Researcher: The target is an ArsR-type helix-turn-helix protein from the Parcubacteria group: MRILKLERVFKALANRRRLEILDYLSKRGSATVGDIAIHLDLSLKATSRHVTKLANAGLIDRMQAGTYMFYHLAPNAGLLVNQILLTPYSTE

The starting design is a 90-residue minibinder: MKEKIEKFYEYLDEIKKELKEEFKGYKDLKVLEGVGSKFDKEKETAELPIVVMFIDNKTKKKKEIVLGGIVDLNKDPKKQPLKPKEVKEN

The predicted pose of the binder on its target:
């Protein structure tokens, strides 16, 4: 495993809002910054910063459609998100 | 506001199904919906486009069709003009 890439990924994941964005995208498929901002109750500015950090870490990709920018999970990130967010990490 | 947008998405899902069937047979067909940057929490209006993307089989170029516009989230989705008379915007 390339350690520098891994560090970048974990730093991007170490934020509640960015985890919520990944969870939203995993369920929604694709979304604009407007979708994310409204559904997570964030400003457009804060949402854009979070989305940029996730994209820079390779966790999401963007696709331009007309004048709109849609984001979706990167191909490999879908498996990672499912294992992190859906795995029960419970203790008694 | 998000609950009212989800109500609109339920209606838009039927439109998306119709569009997916209408454009069935084009390569790389995608039908996307989202909230545009033009929304107003106080007026409860939002831009809710549907974008149809595909590859033209003749030209091999990507084509895009945009439907919908700004809607009033407090009114019946079925009573607002979300579908132009013809699909356009090349």

Where is the site?

Modeller: It spans a helical face of the target, around Asp35 and Ile38, and a hairpin from Met63 to Phe70. All structures and binding effects here are computed, not measured.

Researcher: Round one is E33A+E47D. On the binder's strands, Glu33 forms a salt bridge with target Arg28, and Glu47 hydrogen-bonds to target Tyr68. True or false: this costs predicted binding.

Modeller: False; it gains, and both changes carry forward. Ala33 gives up the bridge, while the shorter Asp47 still bonds to Tyr68. Binder Lys2 and Lys85 gain hydrogen bonds, which may help.

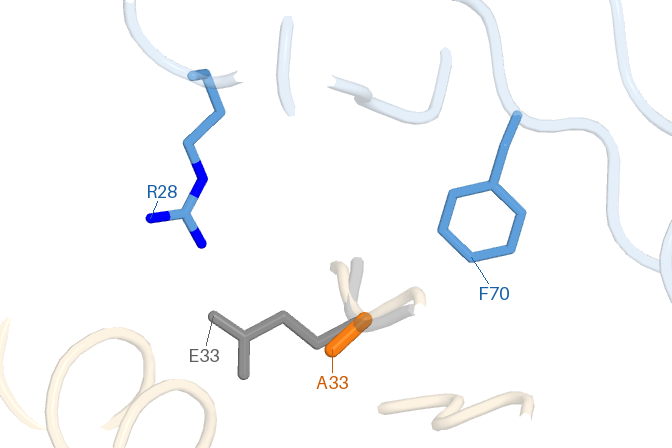
E33A near target Arg28 and Phe70, with the old side chain gray, the new one orange and target residues blue. The close-ups each come from a single predicted structure, whose polar contacts are dashed; the text goes by what most predictions agree on, which may be fewer bonds.

Researcher: P49Q+V66S changes two strand residues: Pro49 rests on target Tyr68, which Val66 only grazes. Is it predicted to improve on the running best?

Modeller: Yes, and both changes stay. Gln49 keeps that packing and hydrogen-bonds to target Thr67, including its backbone. Ser66 makes no lasting contact, so glutamine's polar amide is the likelier contributor, though it isn't isolated.

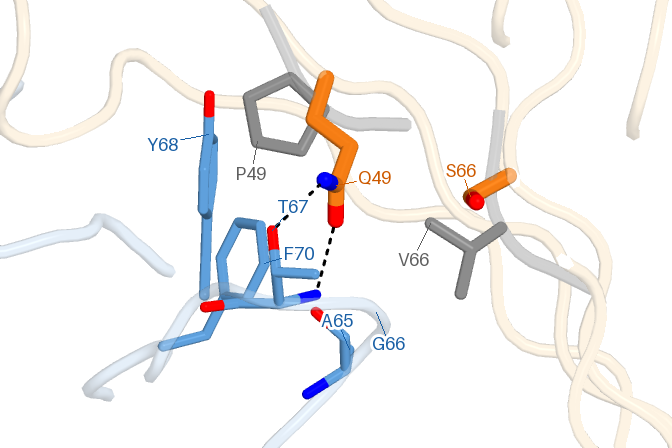
P49Q+V66S near target Thr67 and Tyr68.

Researcher: In V35M+E64Q, strand residue Val35 has backbone hydrogen bonds with target Thr32 and Asp35 and packs against Asp35 and Ile38. Glu64, on the third strand, bonds to target Gly66's backbone. Tag the prediction: better, worse or tie.

Modeller: Worse. Met35 keeps the backbone bonds, but Gln64 loses its bond, and binder Lys2 leaves target His39. Either loss might contribute.

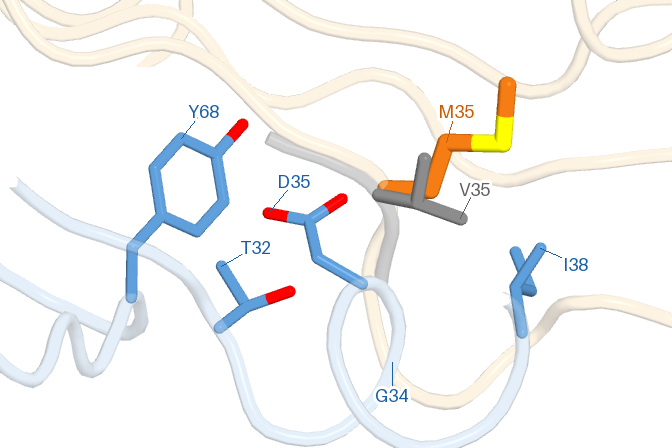
V35M near target Thr32, Asp35 and Ile38.

Researcher: V35M+S66V replaces the same valine and reverts Ser66, which has no steady partner. Which way does predicted affinity move?

Modeller: Hardly at all, so the running best stands. Met35 lies against target Ile38, and Val66 brushes target Gly66. Binder Lys2 again lets go, which hints that E64Q was the previous round's problem.

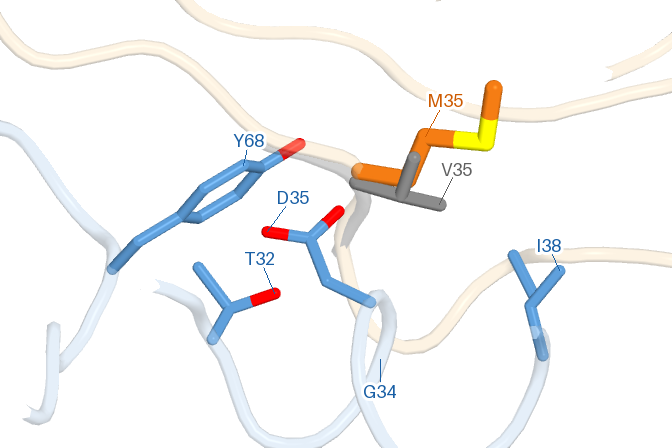
V35M beside target Gly34, Asp35 and Ile38.

Researcher: Binder loop residue Phe39 nestles among target Gly34, Ala37, Ile38 and Leu44, while Gln49 bonds to target Thr67. Is modelled binding lower or higher after F39W+Q49Y?

Modeller: Much lower. Trp39 keeps only Ile38, perhaps being too bulky for that hydrophobic patch. Tyr49 lies against target Thr32, Tyr68 and Phe70 but forfeits the Thr67 bonds.

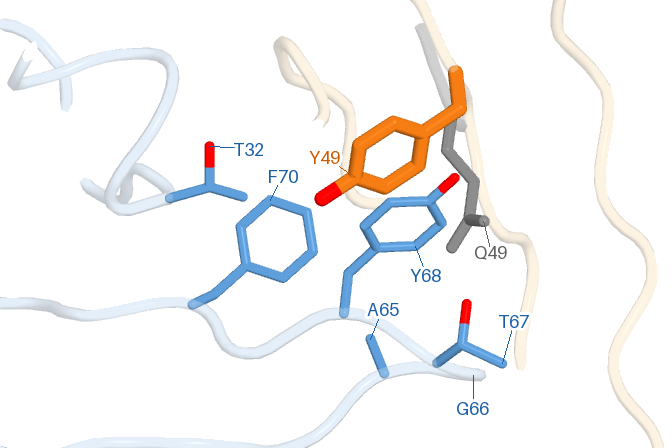
Q49Y near target Thr32, Thr67, Tyr68 and Phe70.

Researcher: S37F+F39L changes that same phenylalanine and its loop neighbour Ser37, which grazes target Leu44. True or false: predicted binding suffers.

Modeller: True, heavily. The binder cannot be placed reliably, so contacts offer no explanation. Moving the aromatic ring along the loop may spoil its fit.

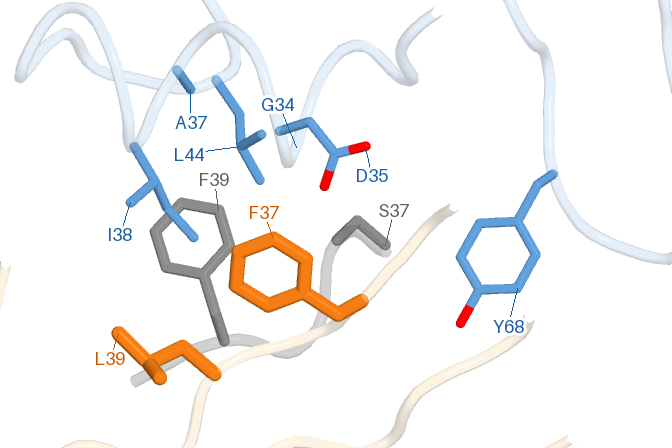
S37F+F39L near target Ala37, Ile38 and Leu44.

Researcher: On the binder's strands, Leu32 touches target Met63 and Phe70, and Met53 touches target Met63 and Ala65. Is L32H+M53K a predicted improvement?

Modeller: No, a step backward. His32 bonds to target Ser30 and Lys53 to target Gln64's backbone, but these bonds probably don't repay putting polar groups on a greasy surface.

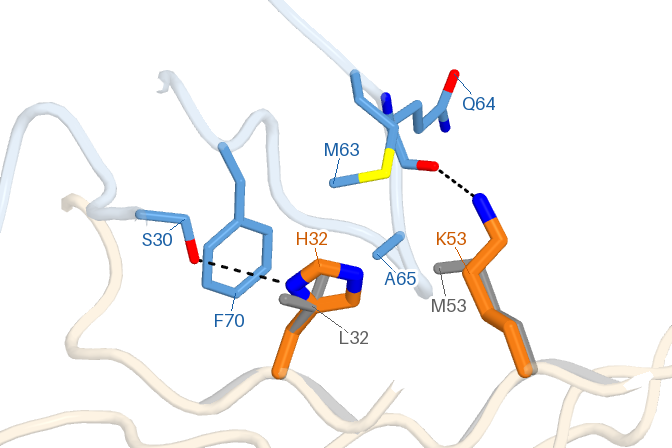
L32H+M53K near target Ser30, Met63, Gln64 and Phe70.

Researcher: K2N+V35Y changes Lys2, the helix residue holding target His39, and Val35, against target Ile38. Is the prediction better, worse or a tie?

Modeller: Far worse. Asn2 loses His39. Tyr35 keeps the backbone bonds, but binder Phe39 loses target Leu44, suggesting that the large ring disturbs nearby packing.

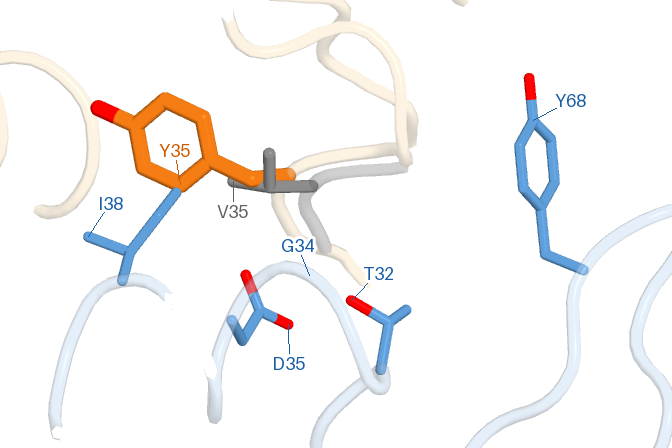
V35Y near target Thr32, Asp35 and Ile38.

Researcher: On the binder's strands, Lys30 leans on target Met63, and Val51 on target Ala65 and Gly66. Where does predicted affinity go with K30R+V51A?

Modeller: It stays about level, and neither change is kept. Arg30 still reaches Met63 and Ala51 still meets Ala65. Binder Gln49 picks up hairpin contacts, possibly compensating for the smaller alanine.

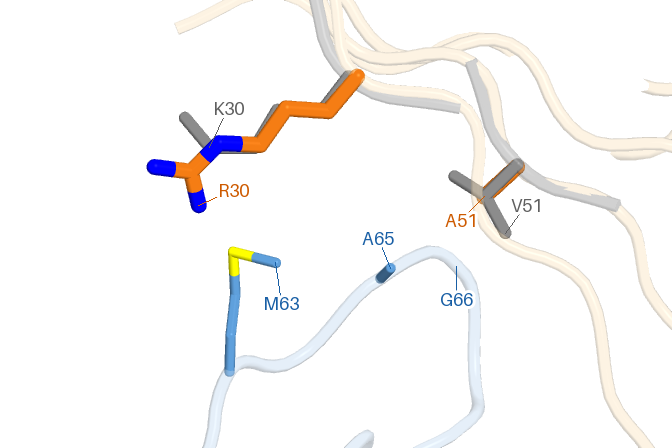
K30R+V51A near target Met63, Ala65 and Gly66.

Researcher: Binder loop residue Lys41 forms a salt bridge with target Asp41, and binder Asp47 bonds twice to target Tyr68. Is expected binding lower or higher after K41Q+D47G?

Modeller: Lower. Gln41 loses the bridge, and Gly47 only skims Tyr68. Either lost anchor could matter, and glycine may also loosen the strand.

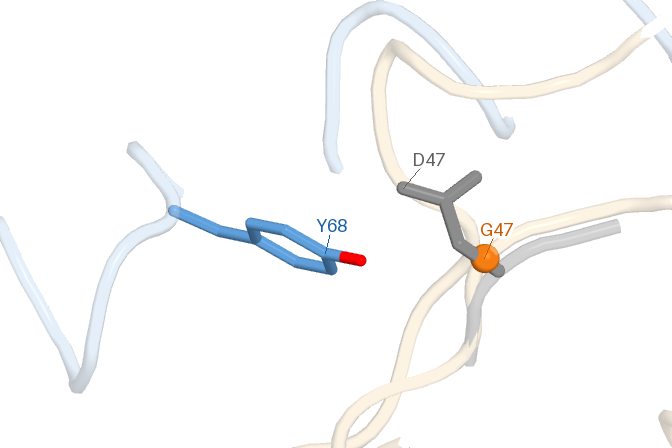
D47G near target Tyr68.

Researcher: V35A+Q49P changes the binder's valine against target Ile38 and its glutamine bonded to target Thr67. True or false: modelled binding drops.

Modeller: True, sharply. Ala35 keeps its backbone bonds but no longer reaches Ile38, and Pro49 loses the Thr67 bonds. Weakening both halves of the site may explain the large drop.

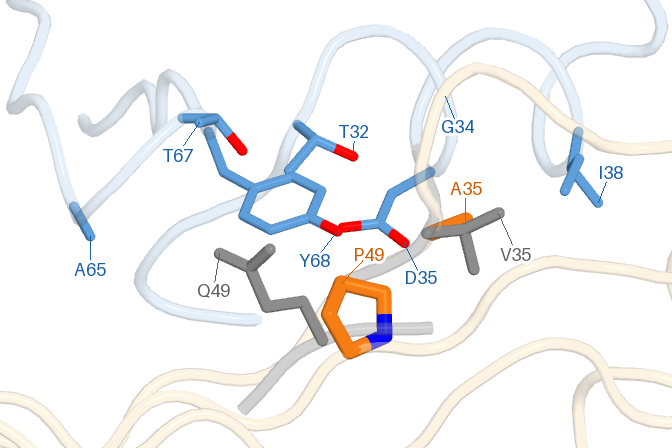
V35A+Q49P near target Ile38, Thr67 and Tyr68.

Researcher: Binder Ala33 lightly touches target Asp35 and Phe70, while Asp47 holds target Tyr68. Is A33L+D47N predicted to beat the running best?

Modeller: No, it falls far behind, with no dependable arrangement to read contacts from. Crowding by leucine and the lost negative charge are both only guesses.

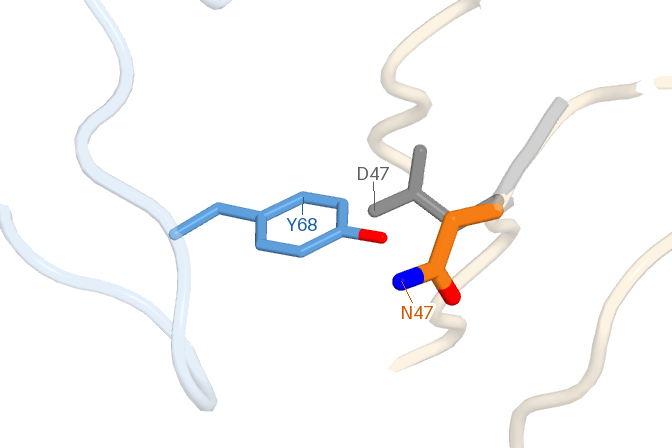
D47N near target Tyr68, with the variant laid onto the earlier design's pose.

Researcher: L48F+K85L changes two strand residues: Leu48 grazes target Tyr68, and Lys85 grazes target Thr67. How would you tag the prediction: better, worse or tie?

Modeller: Better, and both carry forward. A backbone hydrogen bond to Tyr68 shifts from binder Asp47 to Phe48, while Leu85 has no steady target contact. The new side chains may settle the binder's sheet, but the contacts alone don't explain the gain.

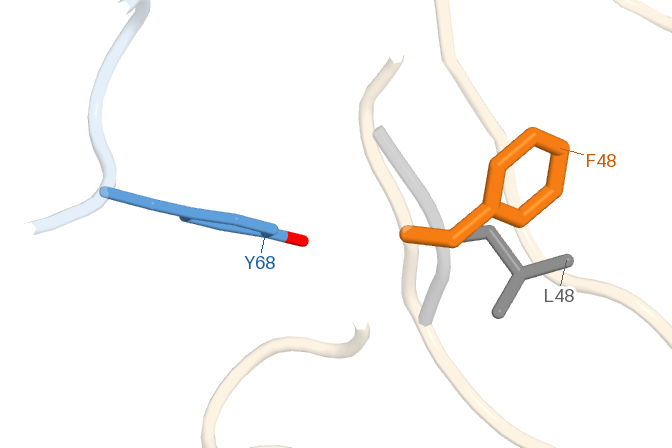
L48F near target Tyr68.

Researcher: F48N+E64A replaces that Tyr68-bonded phenylalanine and binder Glu64, which contacts target Ala65 and Gly66. Which direction does computed affinity take?

Modeller: Steeply downward, leaving the binder's placement uncertain. Losing a hydrophobic strand residue, the bond to Gly66, or both could be responsible.

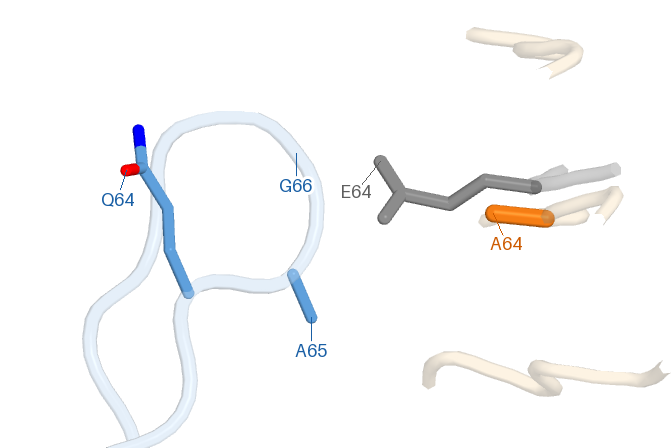
E64A near target Gln64, Ala65 and Gly66.

Researcher: Binder Leu32 sits on target Met63 and Phe70, and Lys88, on the fourth strand, brushes target Gly66. Is predicted binding lower or higher after L32K+K88G?

Modeller: Lower. Lys32 keeps the packing and bonds to target Ser30, as histidine did, while Gly88 has no stable contact. Again, the patch seems to prefer a nonpolar partner, though glycine may share the blame.

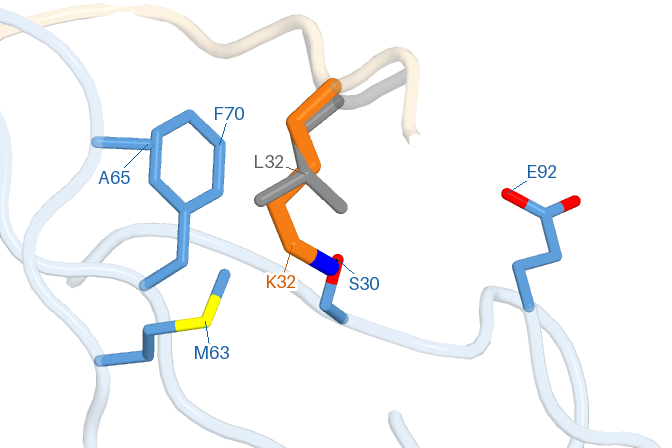
L32K near target Ser30, Met63 and Phe70.

Researcher: K38G+Q49F changes loop residue Lys38, which has no steady target contact, and Gln49, bonded to target Thr67. True or false: predicted binding is reduced.

Modeller: True. Like tyrosine, Phe49 trades the Thr67 bonds for packing. Binder Phe39 also loses target Gly34, Ala37 and Leu44, perhaps because the neighbouring glycine slackens its loop.

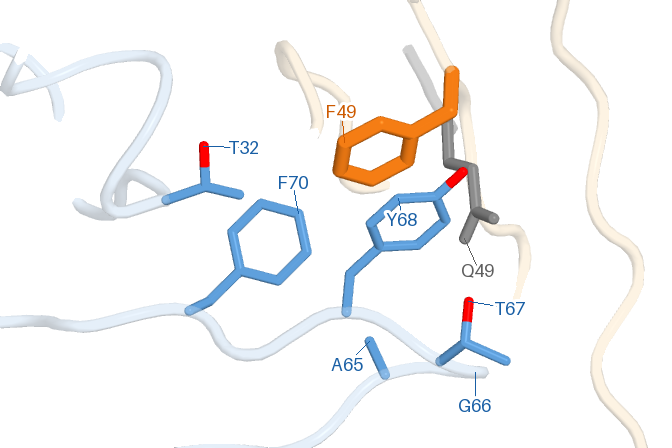
Q49F near target Thr32, Thr67, Tyr68 and Phe70.

Researcher: Which design is best overall?

Modeller: The one carrying E33A+E47D+L48F+P49Q+V66S+K85L. It is predicted to bind far better than the start, with a confidently modelled interface: MKEKIEKFYEYLDEIKKELKEEFKGYKDLKVLAGVGSKFDKEKETADFQIVVMFIDNKTKKKKEISLGGIVDLNKDPKKQPLKPLEVKEN

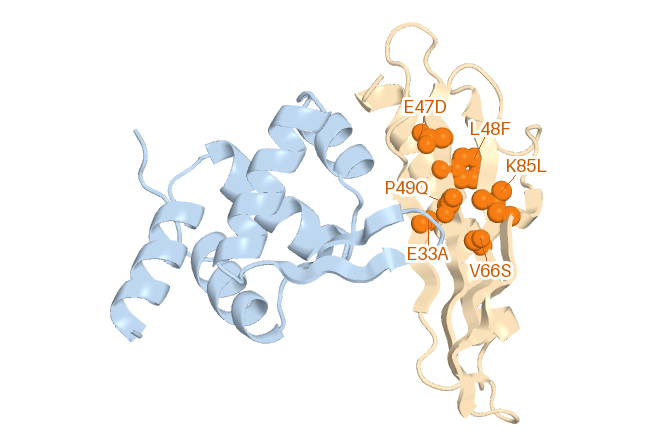
The final complex, with the target pale blue, the binder pale orange and side chains that differ from the start as orange spheres.

Researcher: What does this target want from a binder?

Modeller: On the helical face, the predictions favor well-sized hydrophobic side chains: binder Phe39 against target Ile38 and Leu44, and Val35, where methionine seems tolerable. Around them, binder Lys2 and Lys41 make polar links to target His39 and Asp41.

At the hairpin, they favor nonpolar binder Leu32 and Met53 over target Met63, Phe70 and Ala65. The target's Gly66 to Tyr68 stretch takes hydrogen bonds from binder Asp47, Gln49 and Glu64, plus a backbone bond at Phe48.

Because changes came in pairs, each preference is an inference. Still, the predictions argue against polar residues at binder positions 32 and 53, very small or aromatic ones at 35, resizing Phe39, and giving up the hairpin hydrogen bonds, even for extra aromatic packing.